# Substitutions in a minibinder against a cyanobacterial TonB C-terminal domain-containing protein

The target was a TonB C-terminal domain-containing protein from unclassified Cyanobacteriota.

Target sequence: MANTSDILHPDDPKYNDRLATLLEGNRELSAEELKQLGIRLDRDLKLRVGLLVETNGTATVLPNTTKVESGNITADVAERLAKKIIQQWKFQPTLQEGKPIPRAYYLPITISPLKK

Starting binder sequence: NELDEDFEINLIFFFDPKTNRYRLYAVITYDLRDDTIRIKFFYELDEDELEEILDFLYRILRDRRRRR

A model of the two together, with the target as the first chain:
């Protein structure tokens, strides 16, 4: 609860100076790792994930905020997958009036397993 | 007290059978405040892969219009 109390209100005009921007992160998921989590990516997986982006550009998945909107997995499994993906990513931090600030987001994430 | 839902992140993985891995080929961020789409590609796409991503983008835009 306490970790989400400082989020910016979306009606604030300064809110959109710059949202956090994904720069880089792990770009591969092994089929073995997904299988160990009990996940089969045979269709779109849609999540909502709470995350905190720090001023140094790291991101932390907020506990107990992950929901599964579509997909045959539990919220707990979805949170573990989100941690595996997002916590290895680096962001440009949120800017408010030109200054980096820490900020919590509630992100809809769709994972679409298109076959090559 | 709700978290902000200012943008959507869509992760596009293609399965690579040579490595038995899902590779993240594109990240599509839809900024819901100004209706802009940002796409970041990590690998070169062939025509079939591009067509799949275009179909995905059309679905996003269609879903957005329905919510209005």
């Amino acid at each position: 609860m306490a970790n989400t109390s400082d989020i910016l209100h979306p009606d604030d005009p300064k809110y959109n100076d710059r949202l956090a921007t994904l720069l880089e992160g792990n770009r591969e998921l092994s089929a073995e790792e997904l299988k160990q989590l009990g996940i089969r990516l045979d269709r779109d997986l849609k999540l909502r994930v709470g995350l905190l982006v720090e001023t140094n550009g790291t991101a932390t998945v907020l506990p107990n905020t992950t929901k599964v909107e579509s997909g045959n997995i539990t919220a707990d499994v979805a949170e573990r997958l989100a941690k595996k993906i997002i916590q290895q990513w680096k962001f440009q931090p949120t800017l408010q009036e030109g200054k980096p600030i820490p900020r919590a987001y509630y992100l809809p994430i769709t994972i679409s397993p298109l076959k090559k | 007290n709700e978290l902000d839902e200012d943008f959507e992140i869509n992760l596009i993985f293609f399965f690579d059978p040579k490595t038995n891995r899902y590779r993240l080929y594109a990240v599509i961020t839809y900024d819901l405040r100004d209706d802009t789409i940002r796409i970041k590609f990590f690998y070169e796409l062939d025509e079939d892969e591009l067509e799949e991503i275009l179909d995905f983008l059309y679905r996003i835009l269609r879903d957005r219009r329905r919510r209005r």

All structures and effects on binding here were computed, and none has been tested by experiment.

## Step 1: Leu3Ile, Asn10Tyr, Asp34Arg, Asp48Glu

Changing the binder's leucine 3 to isoleucine, asparagine 10 to tyrosine, aspartate 34 to arginine and aspartate 48 to glutamate was predicted to stabilize the complex. Loop residue Leu3 had rested against the target's Tyr106, whereas isoleucine also reached Leu62, Thr65, Ala104 and Tyr105, suggesting a better fit to this largely hydrophobic patch.

The other three positions had lacked steady contacts. Now Tyr10 lay against the target's Pro108, Arg34 hydrogen-bonded to its Asp17 backbone, and Glu48 grazed its Lys115 and Lys116. Any of the four could have helped, and together they made the new working design.

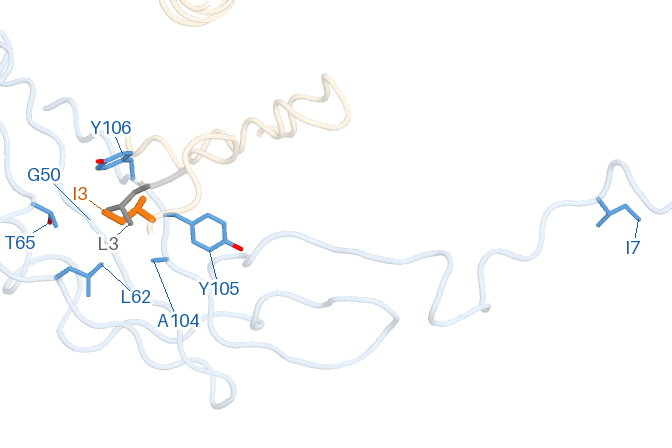
Leucine 3 to isoleucine near the target's Leu62, Thr65 and Tyr106, with the old side chain gray, the new one orange and target residues blue. Throughout, dashed lines are the polar contacts of just the one model drawn; the text goes by what most predictions agree on, which may be fewer bonds.

## Step 2: Leu11Tyr, Phe13Asp

With leucine 11 to tyrosine and phenylalanine 13 to aspartate, the binder was far less likely to bind, by the model, and had no reliable placement. Both positions lie in its first strand, which paired with the target's backbone. Leu11 had nestled against the target's Trp89, Leu107 and Ile109, and Phe13 against Leu29, Ile85, Ile109 and Ile111. A bulkier polar ring or a buried charge would plausibly suit that oily surface poorly. Both substitutions were dropped.

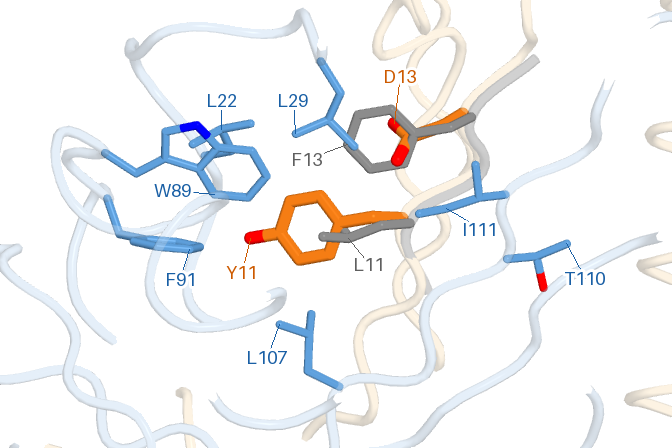
Leucine 11 to tyrosine and phenylalanine 13 to aspartate, overlaid on the earlier pose near the target's Leu29, Trp89 and Ile111.

## Step 3: Phe14Gln, Val27Ile

Phenylalanine 14 to glutamine and valine 27 to isoleucine gave what was expected to be a weaker binder. Gln14 traded packing on the target's Ser112 for contact with Lys115 and a hydrogen bond to the Leu114 backbone. In the binder's second strand, Ile27 sat more firmly on the target's Leu22 than valine had. These contacts did not explain the decline, and neither change was kept.

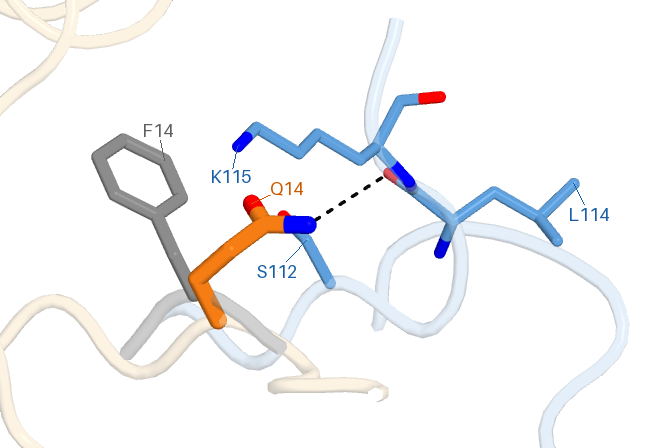
Phenylalanine 14 to glutamine beside the target's Ser112, Leu114 and Lys115.

## Step 4: Phe7Leu, Phe42Leu

The binder was predicted to bind more weakly after the substitutions phenylalanine 7 to leucine and phenylalanine 42 to leucine. Position 7, in the first strand, still met the target's Leu19 and Tyr105, and loop position 42 still met Arg27. A smaller side chain may have covered less surface at one of these sites, but the pair could not show which. The working design stood.

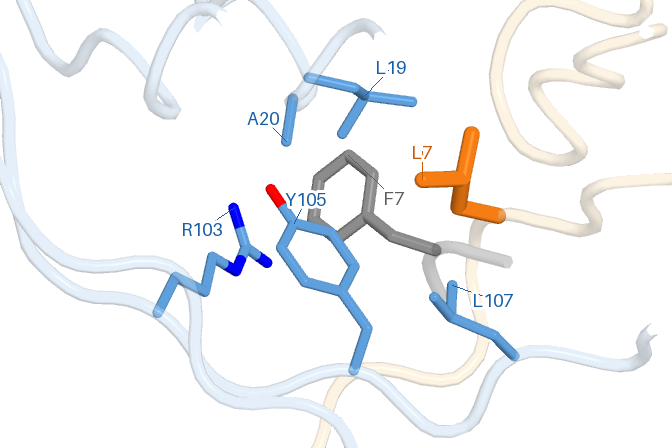
Phenylalanine 7 to leucine near the target's Leu19 and Tyr105.

## Step 5: Glu2Ala, Ile3Val

Glutamate 2 to alanine, with isoleucine 3 to valine, was predicted to destabilize the complex severely, leaving no trustworthy bound arrangement. Glu2 had only brushed the target's Ala104, while Ile3 had spanned the patch from Leu62 to Tyr106. Valine is one carbon shorter and perhaps filled it inadequately, though the change was not tried alone. The pair was discarded.

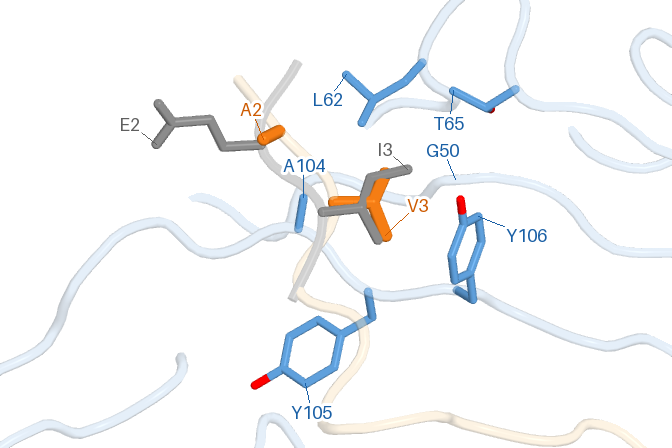
Glutamate 2 to alanine and isoleucine 3 to valine near the target's Leu62, Ala104 and Tyr106.

## Step 6: Glu8Ala, Phe15Tyr, Arg21Gln, Leu24Met

Glutamate 8 to alanine, phenylalanine 15 to tyrosine, arginine 21 to glutamine and leucine 24 to methionine left the design less likely to bind, by the model. Ala8 settled against the target's Tyr106, Tyr15 added contact with Leu114, and Met24 kept leucine's partners, Arg27 and Trp89.

Neutral Gln21, however, could not preserve arginine's salt bridge to the target's Glu28. The binder's Ile3 and Asp4 also lost their contacts with the target's Ala104. These losses may have outweighed the gains, and nothing was carried forward.

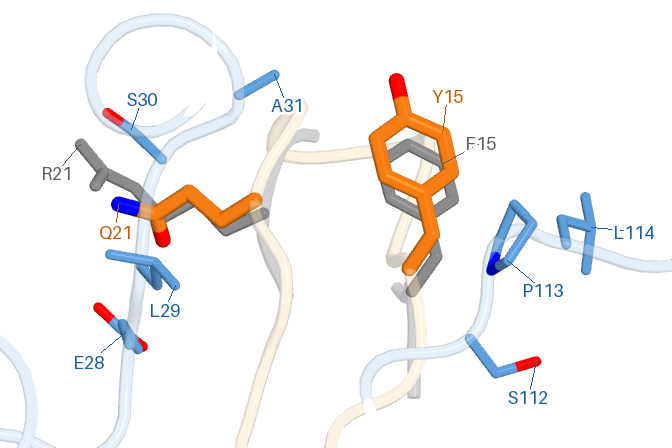
Arginine 21 to glutamine and phenylalanine 15 to tyrosine with the target's Glu28, Ser30, Pro113 and Leu114.

## Step 7: Asp35Gly, Glu52Arg

Tighter binding was predicted for aspartate 35 to glycine combined with glutamate 52 to arginine. Position 35 had no steady target contact before or after. On the binder's helix, Glu52 had scarcely reached the target's Ser112, but the longer arginine formed a hydrogen bond with it. That bond was a plausible source of the gain, although glycine could have acted through the binder's fold. Both entered the working design.

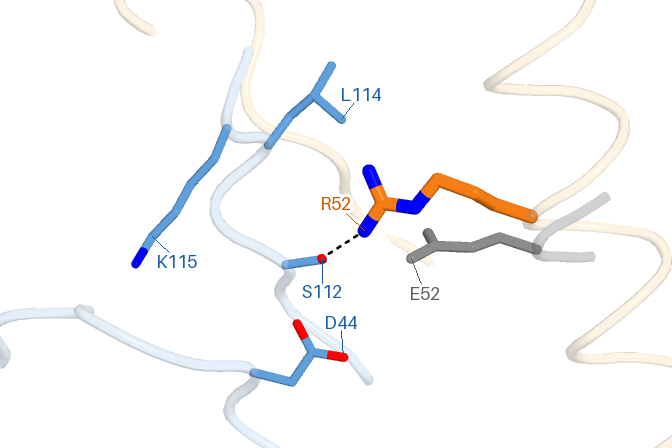
Glutamate 52 to arginine near the target's Asp44 and Ser112.

## Step 8: Tyr10Asp, Arg23Gln, Leu24Phe, Arg33Lys

A much weaker binder was expected from tyrosine 10 to aspartate, arginine 23 to glutamine, leucine 24 to phenylalanine and arginine 33 to lysine. The model could not place it with confidence. The changes removed the ring that had lain on the target's Pro108 and a charge paired with Glu28, and added bulk where Leu24 had met Arg27 and Trp89. Position 33, previously near the target's Arg103, stayed positive. No single cause could be isolated, and all were set aside.

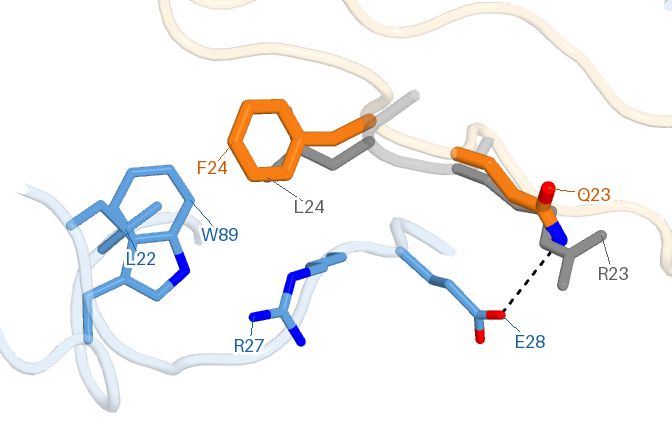
Leucine 24 to phenylalanine and arginine 23 to glutamine near the target's Arg27, Glu28 and Trp89.

## Step 9: Asn1Gln, Phe7Leu, Phe42Leu, Arg52Asp

Asparagine 1 to glutamine, phenylalanine 7 to leucine, phenylalanine 42 to leucine and arginine 52 to aspartate were together predicted to destabilize the complex greatly. Gln1 stayed on the target's Leu52, Leu7 moved from Leu19 toward Arg103 and gained a backbone bond to Tyr106, and Leu42 remained on Arg27, adding a hydrogen bond.

Short, acidic Asp52 lost the bond to the target's Ser112, and the binder's Asp4 lost its backbone bond to Ala104. The result fitted a useful role for Arg52 without proving it. The working design was unchanged.

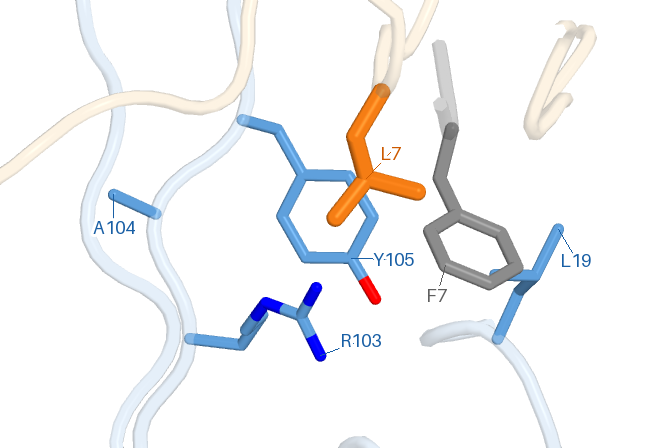
Phenylalanine 7 to leucine among the target's Leu19, Arg103 and Tyr105.

## Step 10: Asp4Gln, Phe13Thr

After aspartate 4 to glutamine and phenylalanine 13 to threonine, the design was predicted to bind far more weakly. Gln4 lost the salt bridge to the target's Arg103, and little Thr13 no longer packed against Ile85, Ile109 and Ile111. The binder shifted, with both residues making their backbone bonds farther along the target chain. Its Asp6 took up the bridge to Arg103, apparently without making up for the losses. The variant was abandoned.

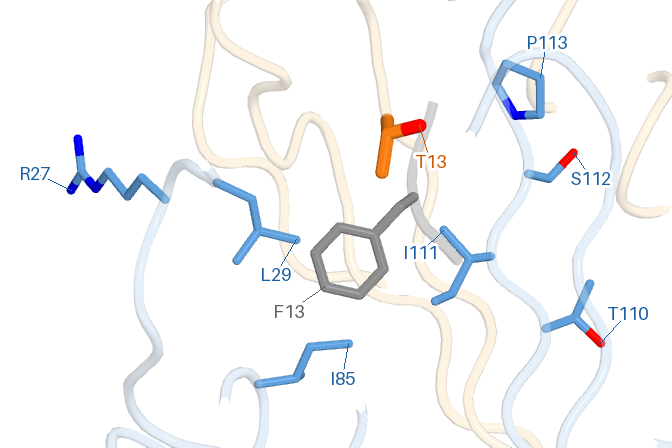
Phenylalanine 13 to threonine near the target's Leu29, Ile85 and Ile111.

## Step 11: Phe7Met, Leu24Phe, Asp31Arg, Arg33Ala

By the model, binding became much less likely with phenylalanine 7 to methionine, leucine 24 to phenylalanine, aspartate 31 to arginine and arginine 33 to alanine. No dependable pose emerged. Phe7 and, lightly, Asp31 had touched the target's Leu19, while Arg33 had sat near the like-charged Arg103. As in step 8, a ring at position 24 might have crowded the target's Trp89, but other changes again accompanied it. None was retained.

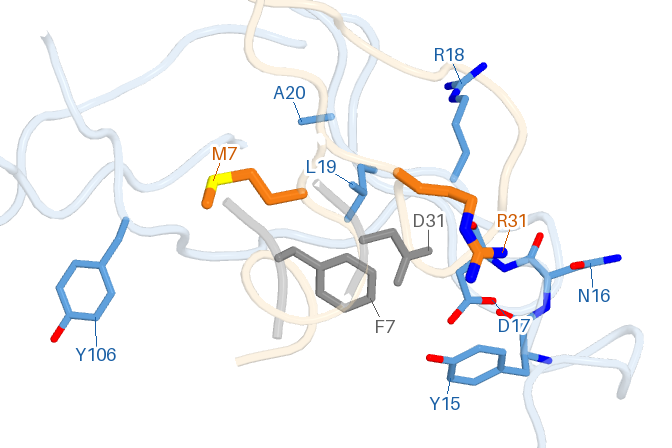
Phenylalanine 7 to methionine and aspartate 31 to arginine, superimposed on the earlier pose near the target's Asp17, Arg18 and Leu19.

## Step 12: Phe7Lys, Tyr22Phe

Phenylalanine 7 to lysine plus tyrosine 22 to phenylalanine was expected to make a far weaker binder. Lys7 still lay against the target's Leu19 and Tyr105, but brought a positive charge close to Arg103. Phe22, in the second strand, kept most of tyrosine's contacts, including the target's Leu34, Leu41 and Ile111, yet lost its packing on Leu29. Charge repulsion, the missing hydroxyl or both may have been responsible. Neither substitution was adopted.

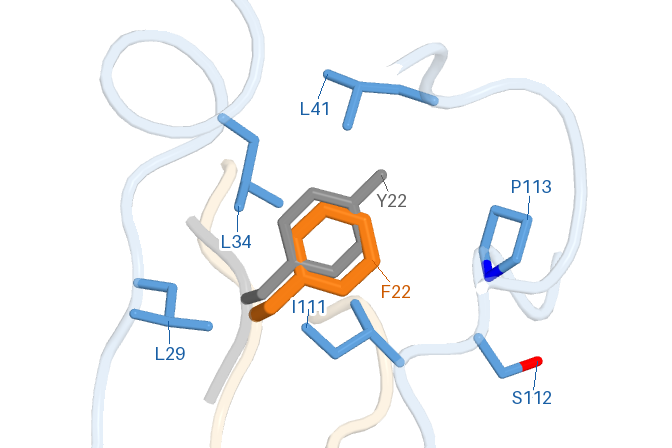
Tyrosine 22 to phenylalanine among the target's Leu29, Leu34, Leu41 and Ile111.

## Step 13: Asp4His, Glu5Asn, Phe14Met, Leu24Pro

Marked destabilization of the complex was predicted for aspartate 4 to histidine, glutamate 5 to asparagine, phenylalanine 14 to methionine and leucine 24 to proline. His4 made a hydrogen bond to the target's Arg103 in place of the salt bridge, Asn5 left Tyr106, and Met14 touched Leu114 instead of Ser112.

Pro24 lost both the contact with the target's Trp89 and the backbone bond to Arg27. Proline has no amide hydrogen to donate, so it probably suited this paired strand badly. The set was rejected.

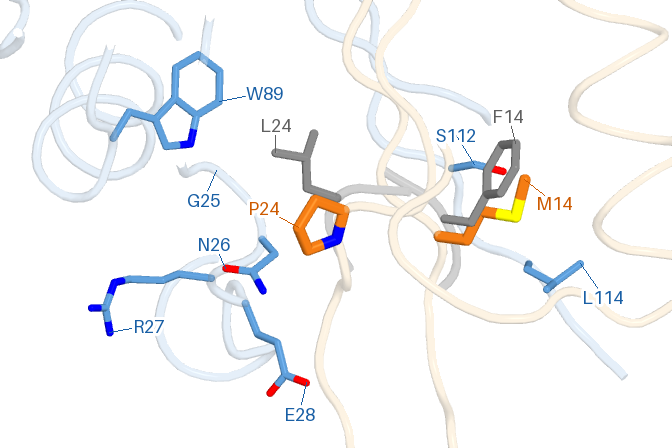
Leucine 24 to proline and phenylalanine 14 to methionine near the target's Arg27, Trp89 and Leu114.

## Step 14: Asp4Leu, Phe15Leu

The variant with aspartate 4 to leucine and phenylalanine 15 to leucine was predicted to bind much more weakly. Leu15 kept its contacts with the target's Ser112 and Pro113 and added Leu114 and Lys115. Leu4 still touched the target's Arg103 but lost the salt bridge and the backbone bond to Ala104. Every replacement of Asp4 had now accompanied a large predicted decline, suggesting that its charge mattered, though it was never changed alone. Both substitutions were dropped.

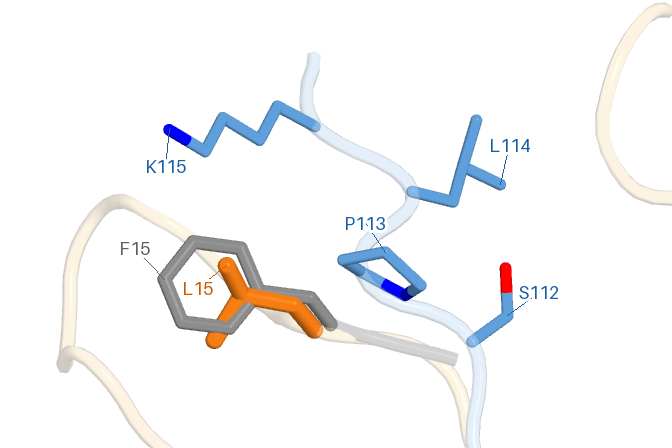
Phenylalanine 15 to leucine beside the target's Ser112, Pro113, Leu114 and Lys115.

## Step 15: Phe14Leu, Tyr30Thr

Phenylalanine 14 to leucine and tyrosine 30 to threonine made the design more likely to bind, by the model. Leu14 had lighter contact with the target's Ser112 than phenylalanine, and position 30 skimmed Leu19 both before and after. The contacts offered no explanation, though threonine's preference for strands might have helped the binder's own sheet. This became the working design.

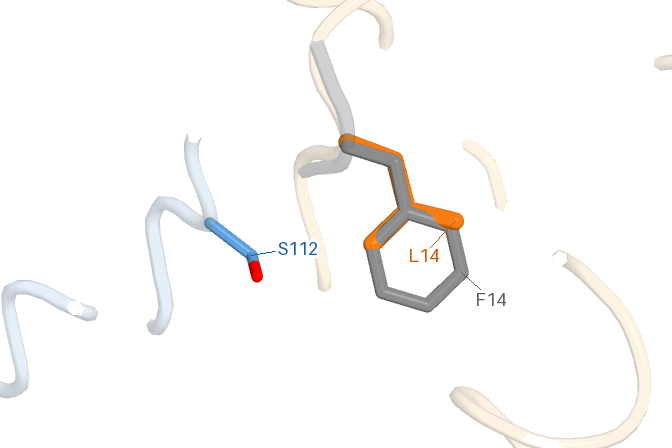
Phenylalanine 14 to leucine next to the target's Ser112.

## Step 16: Glu2Ile, Glu5Pro, Phe7Leu, Lys40Glu

Glutamate 2 to isoleucine, glutamate 5 to proline, phenylalanine 7 to leucine and lysine 40 to glutamate yielded what was expected to be a stronger binder. Ile2, Pro5 and Glu40 touched the target only lightly, though proline may have stiffened the opening loop. Leu7 gave up the target's Leu19, kept Arg103 and Tyr105, and gained a backbone bond to Tyr106. The binder's Arg38 also bonded to the target's Ala20 backbone.

All four were kept. Leu7 had appeared in the weaker predictions of steps 4 and 9, both times with Leu42, so its value probably depended on the accompanying changes.

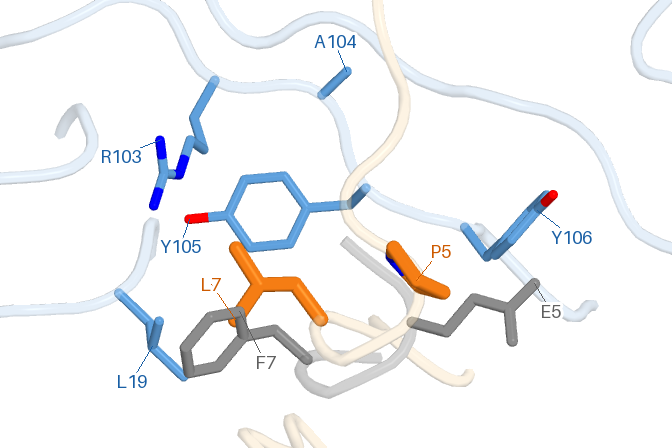
Phenylalanine 7 to leucine and glutamate 5 to proline near the target's Arg103, Tyr105 and Tyr106.

## Step 17: Tyr43Ser, Arg65Leu

Tyrosine 43 to serine with arginine 65 to leucine was predicted to destabilize the complex. Serine lost the loop tyrosine's faint contact with the target's Arg27 and Glu28, and helix position 65 had no steady contact either way. So small a change at the interface did not clearly explain the result. The working design stayed as it was.

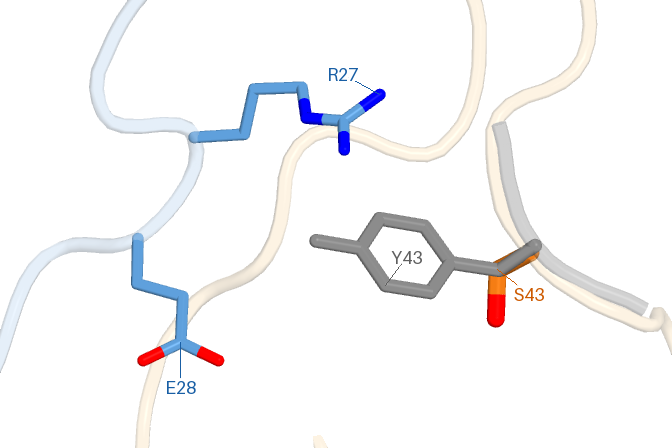
Tyrosine 43 to serine near the target's Arg27 and Glu28.

## The final design

The best design combined the substitutions from steps 1, 7, 15 and 16. It was predicted to bind far more tightly than the starting binder, with a confidently modeled interface.

Final binder sequence: NIIDPDLEIYLIFLFDPKTNRYRLYAVITTDLRRGTIRIEFFYELDEEELERILDFLYRILRDRRRRR

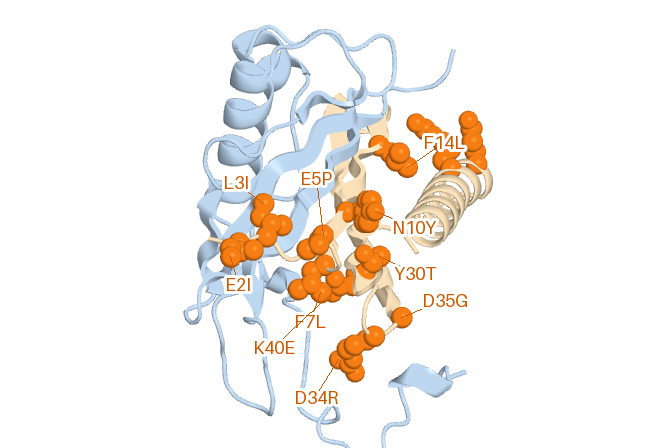
The final complex, with the target pale blue, the binder pale orange and side chains that differ from the start as orange spheres.

## What this target wants from a binder

The predictions favored two binder strands pairing with the target's backbone, one along Tyr106 to Ser112 and the other at Arg27 and Leu29. Hydrophobic side chains carried the middle of the interface: Ile9 and Leu11 against the target's Leu107, Phe13 against Ile85, Ile109 and Ile111, Tyr22 against Leu34 and Leu41, and Leu24 against Trp89. At one end, the binder's Ile3 covered the patch around the target's Leu62 and Tyr106.

Around this core, the models favored an acid at binder position 4 for the target's Arg103, arginines at 21 and 23 for Glu28, and an arginine at 52 reaching Ser112. Since substitutions always came in groups, these preferences remain inferences. The predictions argued against shrinking positions 3 or 13, making 13 polar, removing the charge at 4, placing a positive charge at 7, and putting proline or a bulky ring at 24.